# Redesigning a minibinder against a Streptomyces protein

The starting design was a 92-residue minibinder that laid two helices and their connecting loop against its target, a carboxypeptidase regulatory-like domain-containing protein from Streptomyces. All structures and effects described here were computed, not measured.

Target sequence: MADEIGAEALIIRGRVRDSLGVALPRAVVTLSGAGGGRHLVKTRSAEDGGFTVIAPTHGEYLLAAFSPQLGSQSVAVRLDGRPVEVEFHIDVPGVPGVVPET

Starting binder: SEIERIIRRFLRRHRKLVKRFTKIFDGLYEEFMRKLREEDERLGEPLDDTLSTEEFFRRLAEFIAPANRAFLREADRLRKEAERAIERVLRQ

Folding the sequences together gives this model.
């Protein structure tokens, strides 16, 4: 099995979707220190909404996604020895919750 | 069911709208970054590297606001069309 310690422990990955589950490509994804401030890493989400960010060190961070269509969402992330997966679901204004998945 | 078909059509149209506007917004993002770099050169500061994420997103949101409003109007139109179609089925 591959060792999860070291470089893999600095990986944050996930997807950017709207509240309907539709992928949001080309969203701006940023990583900054836990208190905010300037971004340390900036990337764009892929066609399927996916992103990968590699943090400079272990510690606590603020991960943010900005979708031009819908706005932004942020999540506190702690990297302490294993990779982290984050899912963004940015609200579509006015969308009713009347459409169940089942 | 007919309601399921209405919902699938709405989601398909919503996905297409997202894709269409993604191309528009990507072009606007490139323009925004170009202007930010021009500002950097005049001020002697690398604004992309020194702005807080919050201020960066605020400036970007302001720059793209007209296109964002157009997207939201079209998304609202699609939603309302689907709602009206569902209401017609439920009245029968």
């Amino acid at each position: 099995m591959a060792d999860e310690i070291g470089a893999e422990a600095l990986i944050i990955r996930g997807r950017v979707r709207d509240s309907l589950g539709v992928a949001l490509p080309r969203a701006v994804v940023t990583l900054s220190g836990a208190g905010g401030g300037r971004h340390l890493v900036k990337t764009r989400s892929a066609e399927d909404g996916g992103f990968t960010v590699i943090a400079p060190t272990h510690g606590e961070y603020l991960l943010a996604a900005f979708s031009p269509q819908l706005g932004s969402q942020s999540v506190a992330v702690r990297l302490d020895g294993r990779p982290v997966e984050v899912e963004f679901h940015i609200d579509v204004p006015g969308v009713p919750g009347v459409v169940p998945e089942t | 069911s007919e309601i399921e078909r209405i919902i699938r059509r709405f989601l398909r149209r919503h996905r297409k709208l997202v894709k269409r506007f993604t191309k528009i917004f990507d072009g606007l993002y490139e323009e925004f970054m170009r202007k930010l770099r021009e500002e950097d050169e005049r001020l002697g500061e690398p604004l992309d590297d020194t702005l807080s994420t919050e201020e960066f997103f605020r400036r970007l949101a302001e720059f793209i606001a007209p296109a964002n409003r157009a997207f939201l109007r079209e998304a609202d139109r699609l939603r309302k069309e689907a709602e009206r179609a569902i209401e017609r089925v439920l009245r029968q």

The binder's first helix ran past target Leu20 and Val22 toward Arg26 and Arg44, which both formed salt bridges with binder Asp26. The loop lay beside target Gly37, His39 and Lys42. The second helix crossed the target's strands around Phe66 and continued past its Pro68–Gln69 loop. Each mutant was made from, and compared with, the best design so far, called the incumbent.

## 1. Asn68Ser

Asn68Ser, in the second helix, left predicted binding essentially unchanged. Asparagine had hydrogen-bonded to the backbone of target Pro68 and Gln69. The shorter serine reached only Pro68, suggesting that the second bond was dispensable. The starting design remained the incumbent.

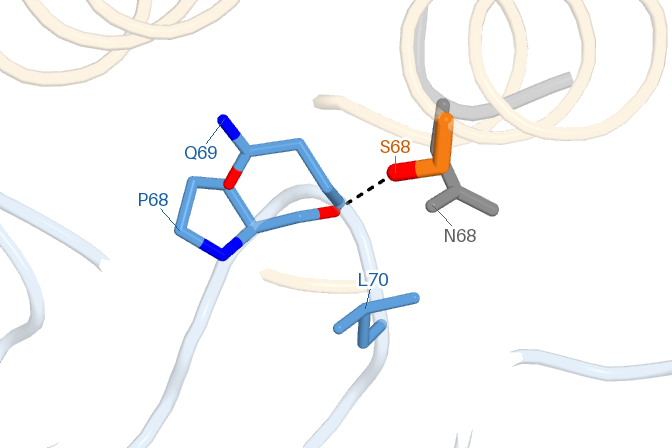
Asn68Ser beside target Pro68, Gln69 and Leu70, with the old side chain gray, the new one orange and target residues blue. In every panel, a dashed line is a polar contact in that particular model; the description keeps to bonds found in a majority of the models.

## 2. Asp48Ala

The loop mutation Asp48Ala reduced predicted binding and was discarded. A salt bridge to target Lys42 and a backbone hydrogen bond to target His39 gave way to glancing contact. Losing the negative charge opposite the lysine probably contributed.

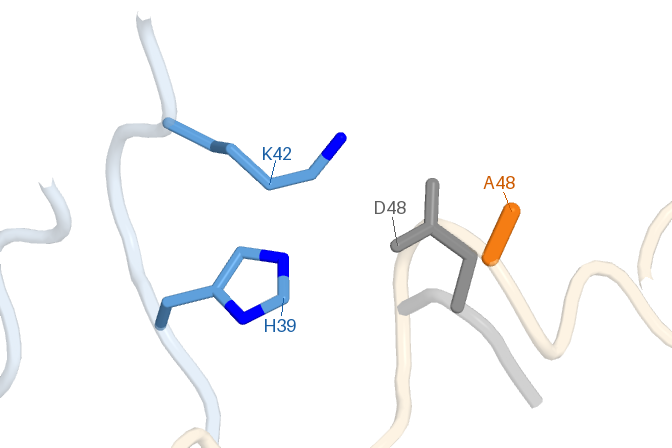
Asp48Ala with target His39 and Lys42.

## 3. Phe25Val and Leu51Val

Together, Phe25Val in the first helix and Leu51Val in the loop greatly reduced predicted binding, and neither was kept. The phenylalanine had rested against target Pro68 and Gln69, whereas valine reached only Pro68. Binder Asn68 also lost its hydrogen bonds to both. Position 51 only grazed the target with either side chain, making the missing ring the likelier, though unproven, cause.

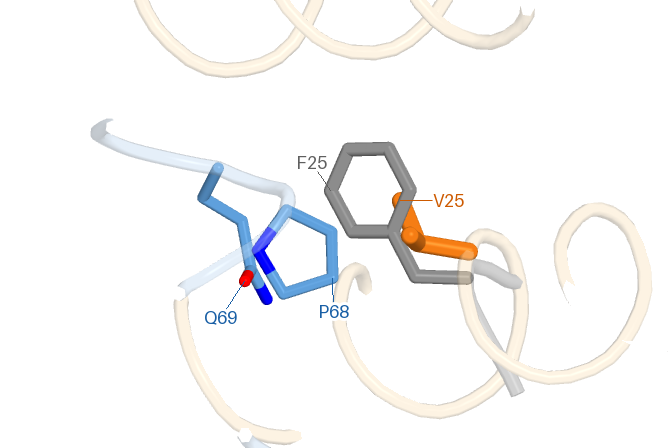
Phe25Val with target Pro68 and Gln69.

## 4. Phe71Tyr

With Phe71Tyr in the second helix, predicted binding held steady, and the incumbent stayed. Either ring lay against target Gln69. Binder Val18 lost its backbone hydrogen bond to that glutamine, and binder Leu72 left target Pro93, at no evident net cost.

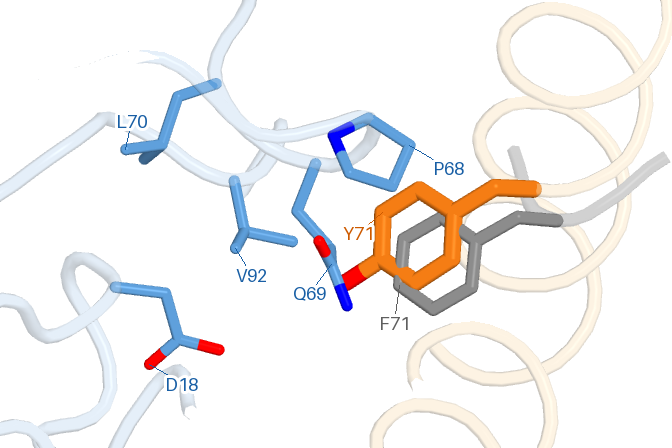
Phe71Tyr amid target Asp18, Pro68, Gln69, Leu70 and Val92.

## 5. Phe56Tyr

Phe56Tyr, early in the second helix, made no appreciable difference to predicted binding and was not adopted. Tyrosine stayed against target Lys42 and added a hydrogen bond to it, but gave up contact with target His39. The gain and loss may have cancelled.

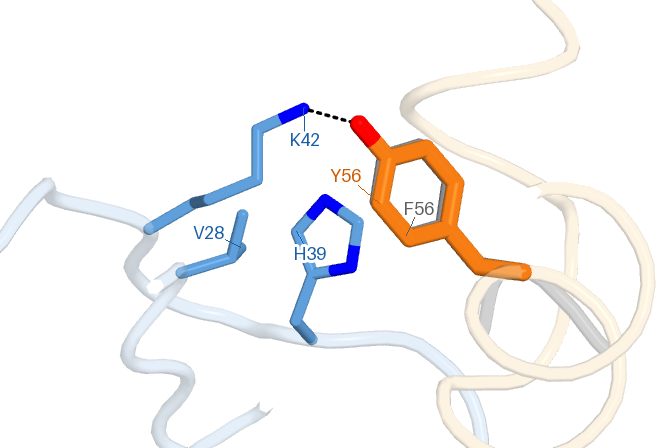
Phe56Tyr near target Val28, His39 and Lys42.

## 6. Ile7Tyr and His14Met

Predicted binding was sharply reduced by the first-helix pair Ile7Tyr and His14Met, which was rejected. Ile7 had touched target Val99, while His14 had hydrogen-bonded to target Asp18 and nestled among Leu20, Val22 and Val92. Methionine cannot replace that bond, and tyrosine needs more room than isoleucine. However, the mutant could not be placed reliably on the target, so the cause remained uncertain.

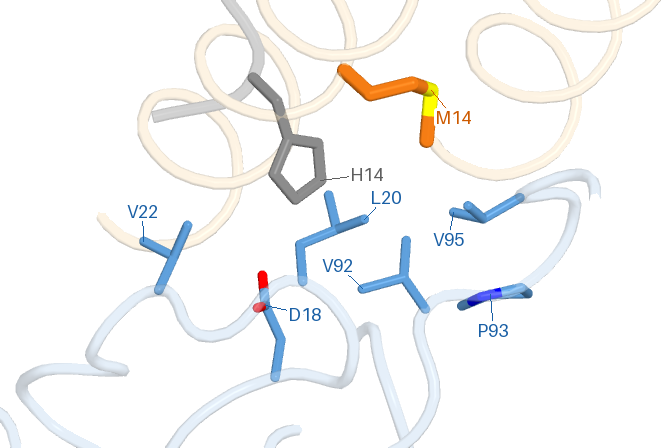
His14Met with target Asp18, Leu20, Val22, Val92, Pro93 and Val95.

## 7. Phe25Ile

The single mutation Phe25Ile greatly reduced predicted binding and was dropped. Isoleucine still met target Pro68 and Gln69. Binder Val18 lost its backbone bond to Gln69, but that loss had been tolerated in mutant 4, so the contacts explain little. Taken with the valine result, this suggests that a broad, flat ring fits here better than a β-branched side chain, which is also less suited to a helix.

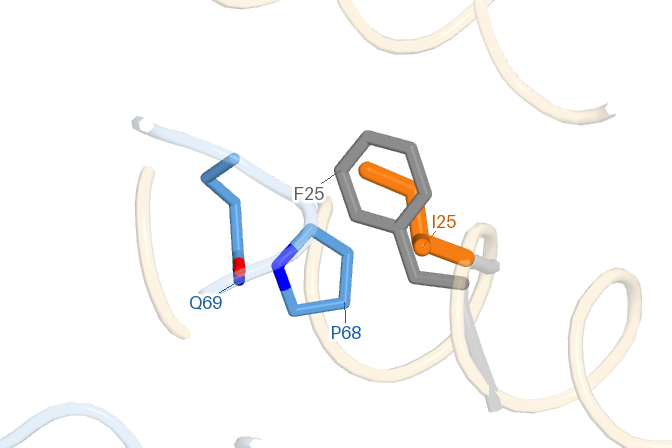
Phe25Ile beside target Pro68 and Gln69.

## 8. Val18Ala

Val18Ala, in the first helix, brought a large reduction in predicted binding and was not retained. Alanine preserved the backbone bond to target Gln69 but no longer reached target Val22. Binder Phe10 shifted from target Leu20 to Pro96, and binder His14 lost target Asp18 and Leu20. Valine's extra bulk apparently helped seat this whole stretch of helix.

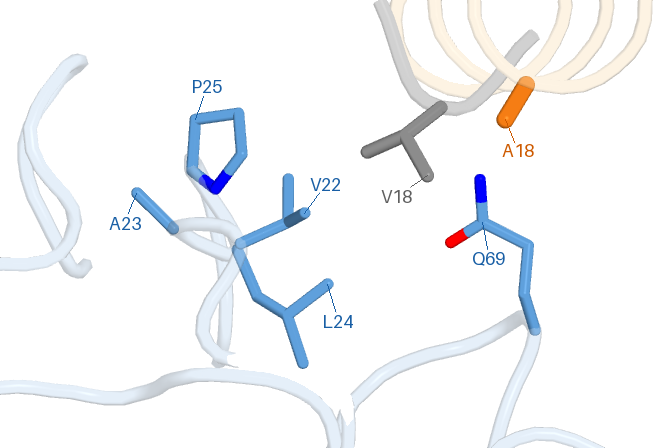
Val18Ala with target Val22, Ala23, Leu24, Pro25 and Gln69.

## 9. Asn68Gln

Asn68Gln improved predicted binding, and this mutant became the incumbent. Longer by one methylene group, glutamine kept the hydrogen bond to the target's Pro68 backbone and settled against Gln69 instead of bonding to its backbone. Serine had shed the same bond without benefit, so the added packing is the more plausible source of the gain.

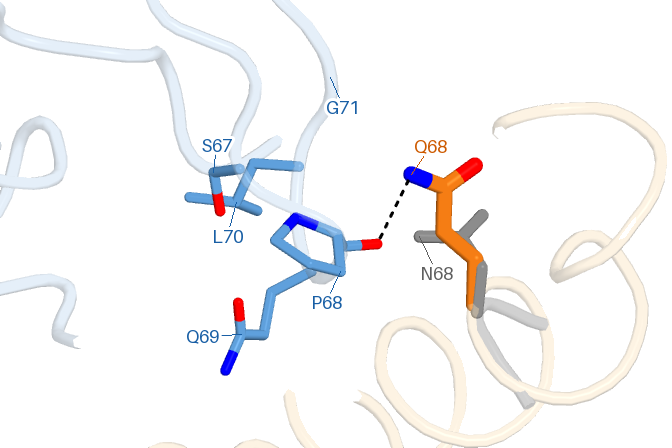
Asn68Gln alongside target Ser67 through Gly71.

## 10. Phe57Leu

Predicted binding was reduced by Phe57Leu in the second helix, so phenylalanine stayed. Its ring had spanned target Val28, Thr30, Ala64, Ala65, Phe66 and Ser72, of which leucine retained only Phe66. Although also hydrophobic, leucine seemed too small to cover this sheet surface. A new hydrogen bond from binder Thr53 to the target's His39 backbone did not make up the difference.

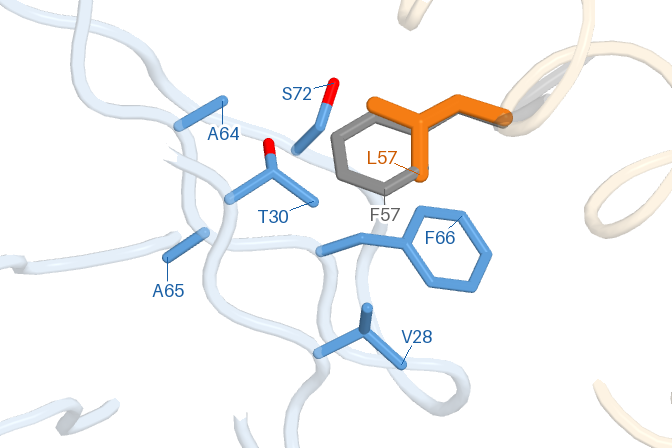
Phe57Leu with target Val28, Thr30, Ala64, Ala65, Phe66 and Ser72.

## 11. Glu4Leu and Tyr29Phe

Combining Glu4Leu and Tyr29Phe in the first helix left predicted binding unchanged and the incumbent in place. Glu4 had merely brushed target Thr102, and leucine found no lasting partner. Phe29 lay against target Val28 and Arg44 as tyrosine had, suggesting that the hydroxyl added little.

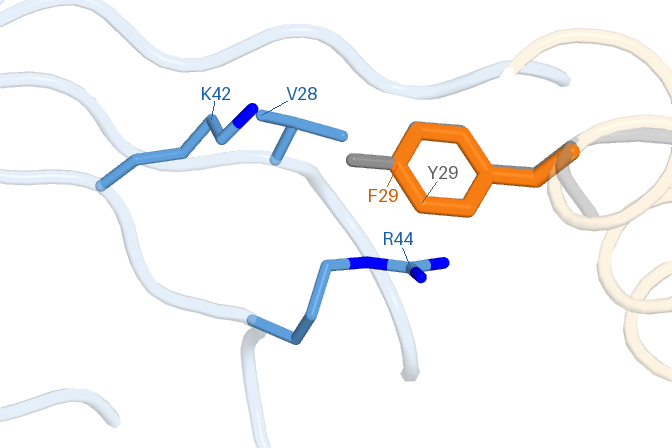
Tyr29Phe near target Val28, Lys42 and Arg44.

## 12. Leu72Phe and Arg79Ile

Leu72Phe and Arg79Ile, both in the second helix, reduced predicted binding and were set aside. Phe72 kept contact with target Pro93 and reached Gln69, but binder Gln68 lost its own packing there. Ile79 made no stable contact, whereas arginine had lain along target Gly94 and Val95 and hydrogen-bonded to the Gly94 backbone. Competition for Gln69, loss of arginine's reach, or both could have been responsible.

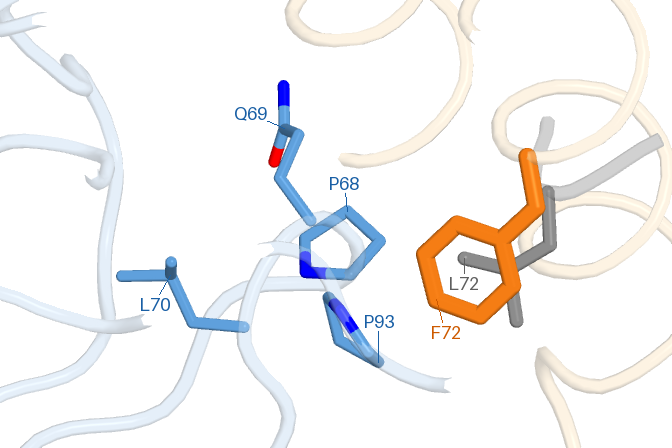
Leu72Phe with target Pro68, Gln69, Leu70 and Pro93.

## 13. Asp40Ala and Thr53Val

Pairing Asp40Ala in the first helix with Thr53Val in the second improved predicted binding, and both joined Gln68 in the new incumbent. Valine resembles threonine in shape but has a methyl in place of the hydroxyl. It preserved contact with target Thr30 and the backbone-to-backbone bond with Gly37, and it added packing against His39. Meanwhile, binder Phe56 lost target His39 and Lys42. Position 40 had no persistent target contact before or after, which points toward Val53, although the mutations were never tested separately.

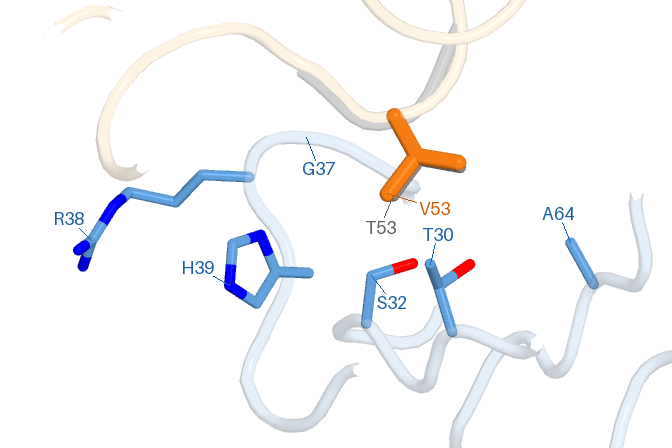
Thr53Val among target Thr30, Ser32, Gly37, Arg38, His39 and Ala64.

## 14. Lys16Ala and Gln68His

After Lys16Ala and Gln68His, predicted binding was about the same, and neither was carried forward. Position 16, in the first helix, had no steady target partner in either form. His68 bonded to the backbone of target Pro68 and Gln69 and leaned on Leu70, while binder Leu11 lost target Leu20. Like glutamine, histidine combined hydrogen bonding with packing, which may explain their similar performance.

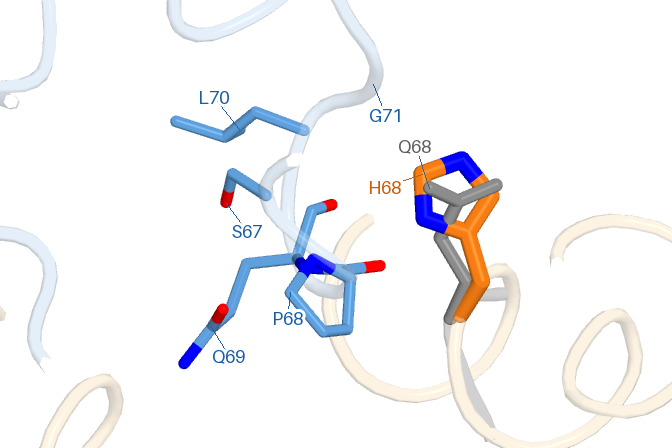
Gln68His alongside target Ser67 through Gly71.

## 15. Phe21Tyr

The first-helix mutation Phe21Tyr had no clear effect on predicted binding, so the incumbent stood. Both rings only skimmed target Gln69, apparently leaving the hydroxyl little to do. Binder Leu11, His14 and Phe71 lost contact with target Leu20, Val92 and Leu70, respectively, without an evident penalty.

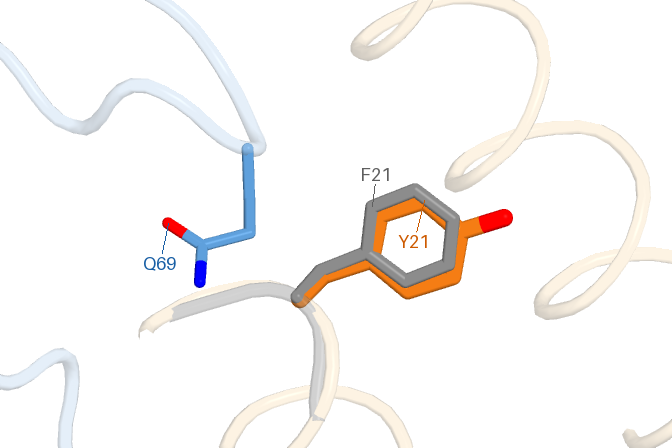
Phe21Tyr near target Gln69.

## 16. Leu60Lys and Phe71Trp

The second-helix pair Leu60Lys and Phe71Trp severely reduced predicted binding and was rejected. In the incumbent, Leu60 covered target Phe66, and Phe71 met target Gln69 and Leu70. Lysine would bring charge to a hydrophobic patch, and tryptophan might crowd the target loop. With no dependable model of the mutant complex, neither explanation could be confirmed.

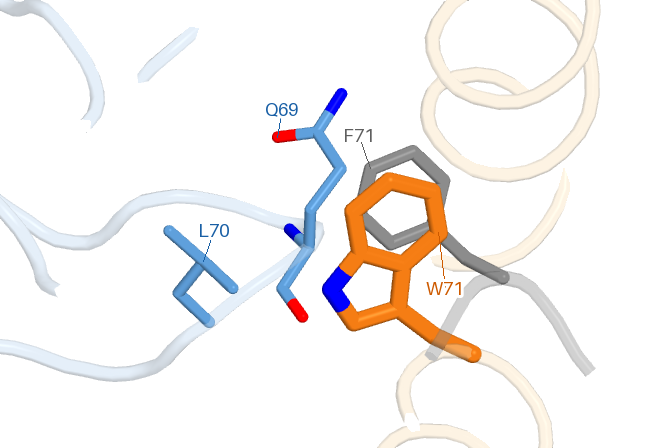
Phe71Trp with target Gln69 and Leu70.

## The final design and the target's preferences

The best design was mutant 13, carrying Asp40Ala, Thr53Val and Asn68Gln. Its interface was modelled with confidence, and its predicted binding was greatly improved over the start.

Final binder: SEIERIIRRFLRRHRKLVKRFTKIFDGLYEEFMRKLREEAERLGEPLDDTLSVEEFFRRLAEFIAPAQRAFLREADRLRKEAERAIERVLRQ

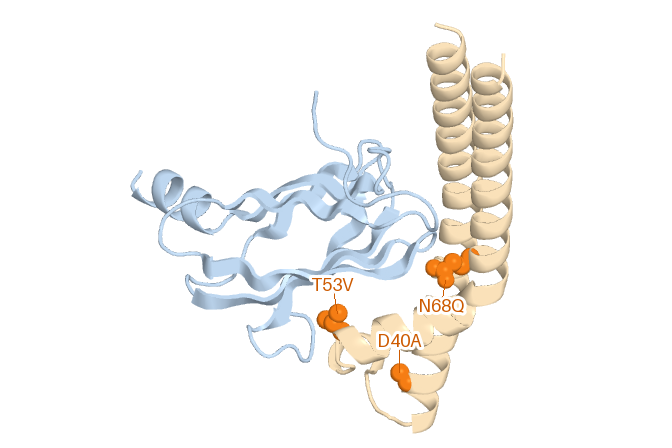
The final complex, with the target pale blue, the binder pale orange and the mutated side chains as orange spheres.

The predictions favor aromatic rings at two binder positions: Phe25 against the target's Pro68–Gln69 loop, and Phe57 across its sheet. They also favor Val18 against target Val22 and an acidic residue at binder position 48 opposite target Lys42. Position 68 appears best served by a polar side chain, such as glutamine, that both bonds to the target backbone and packs against the loop. Paired mutations give more tentative support to nonpolar Val53 with Ala40, and to keeping His14, Leu60 and Arg79.

Either phenylalanine or tyrosine appears acceptable at binder positions 21, 29, 56 and 71. The predictions argue against exchanging Phe25 or Phe57 for smaller aliphatic residues, trimming Val18, removing the charge of Asp48 and, less certainly, placing a charge against target Phe66.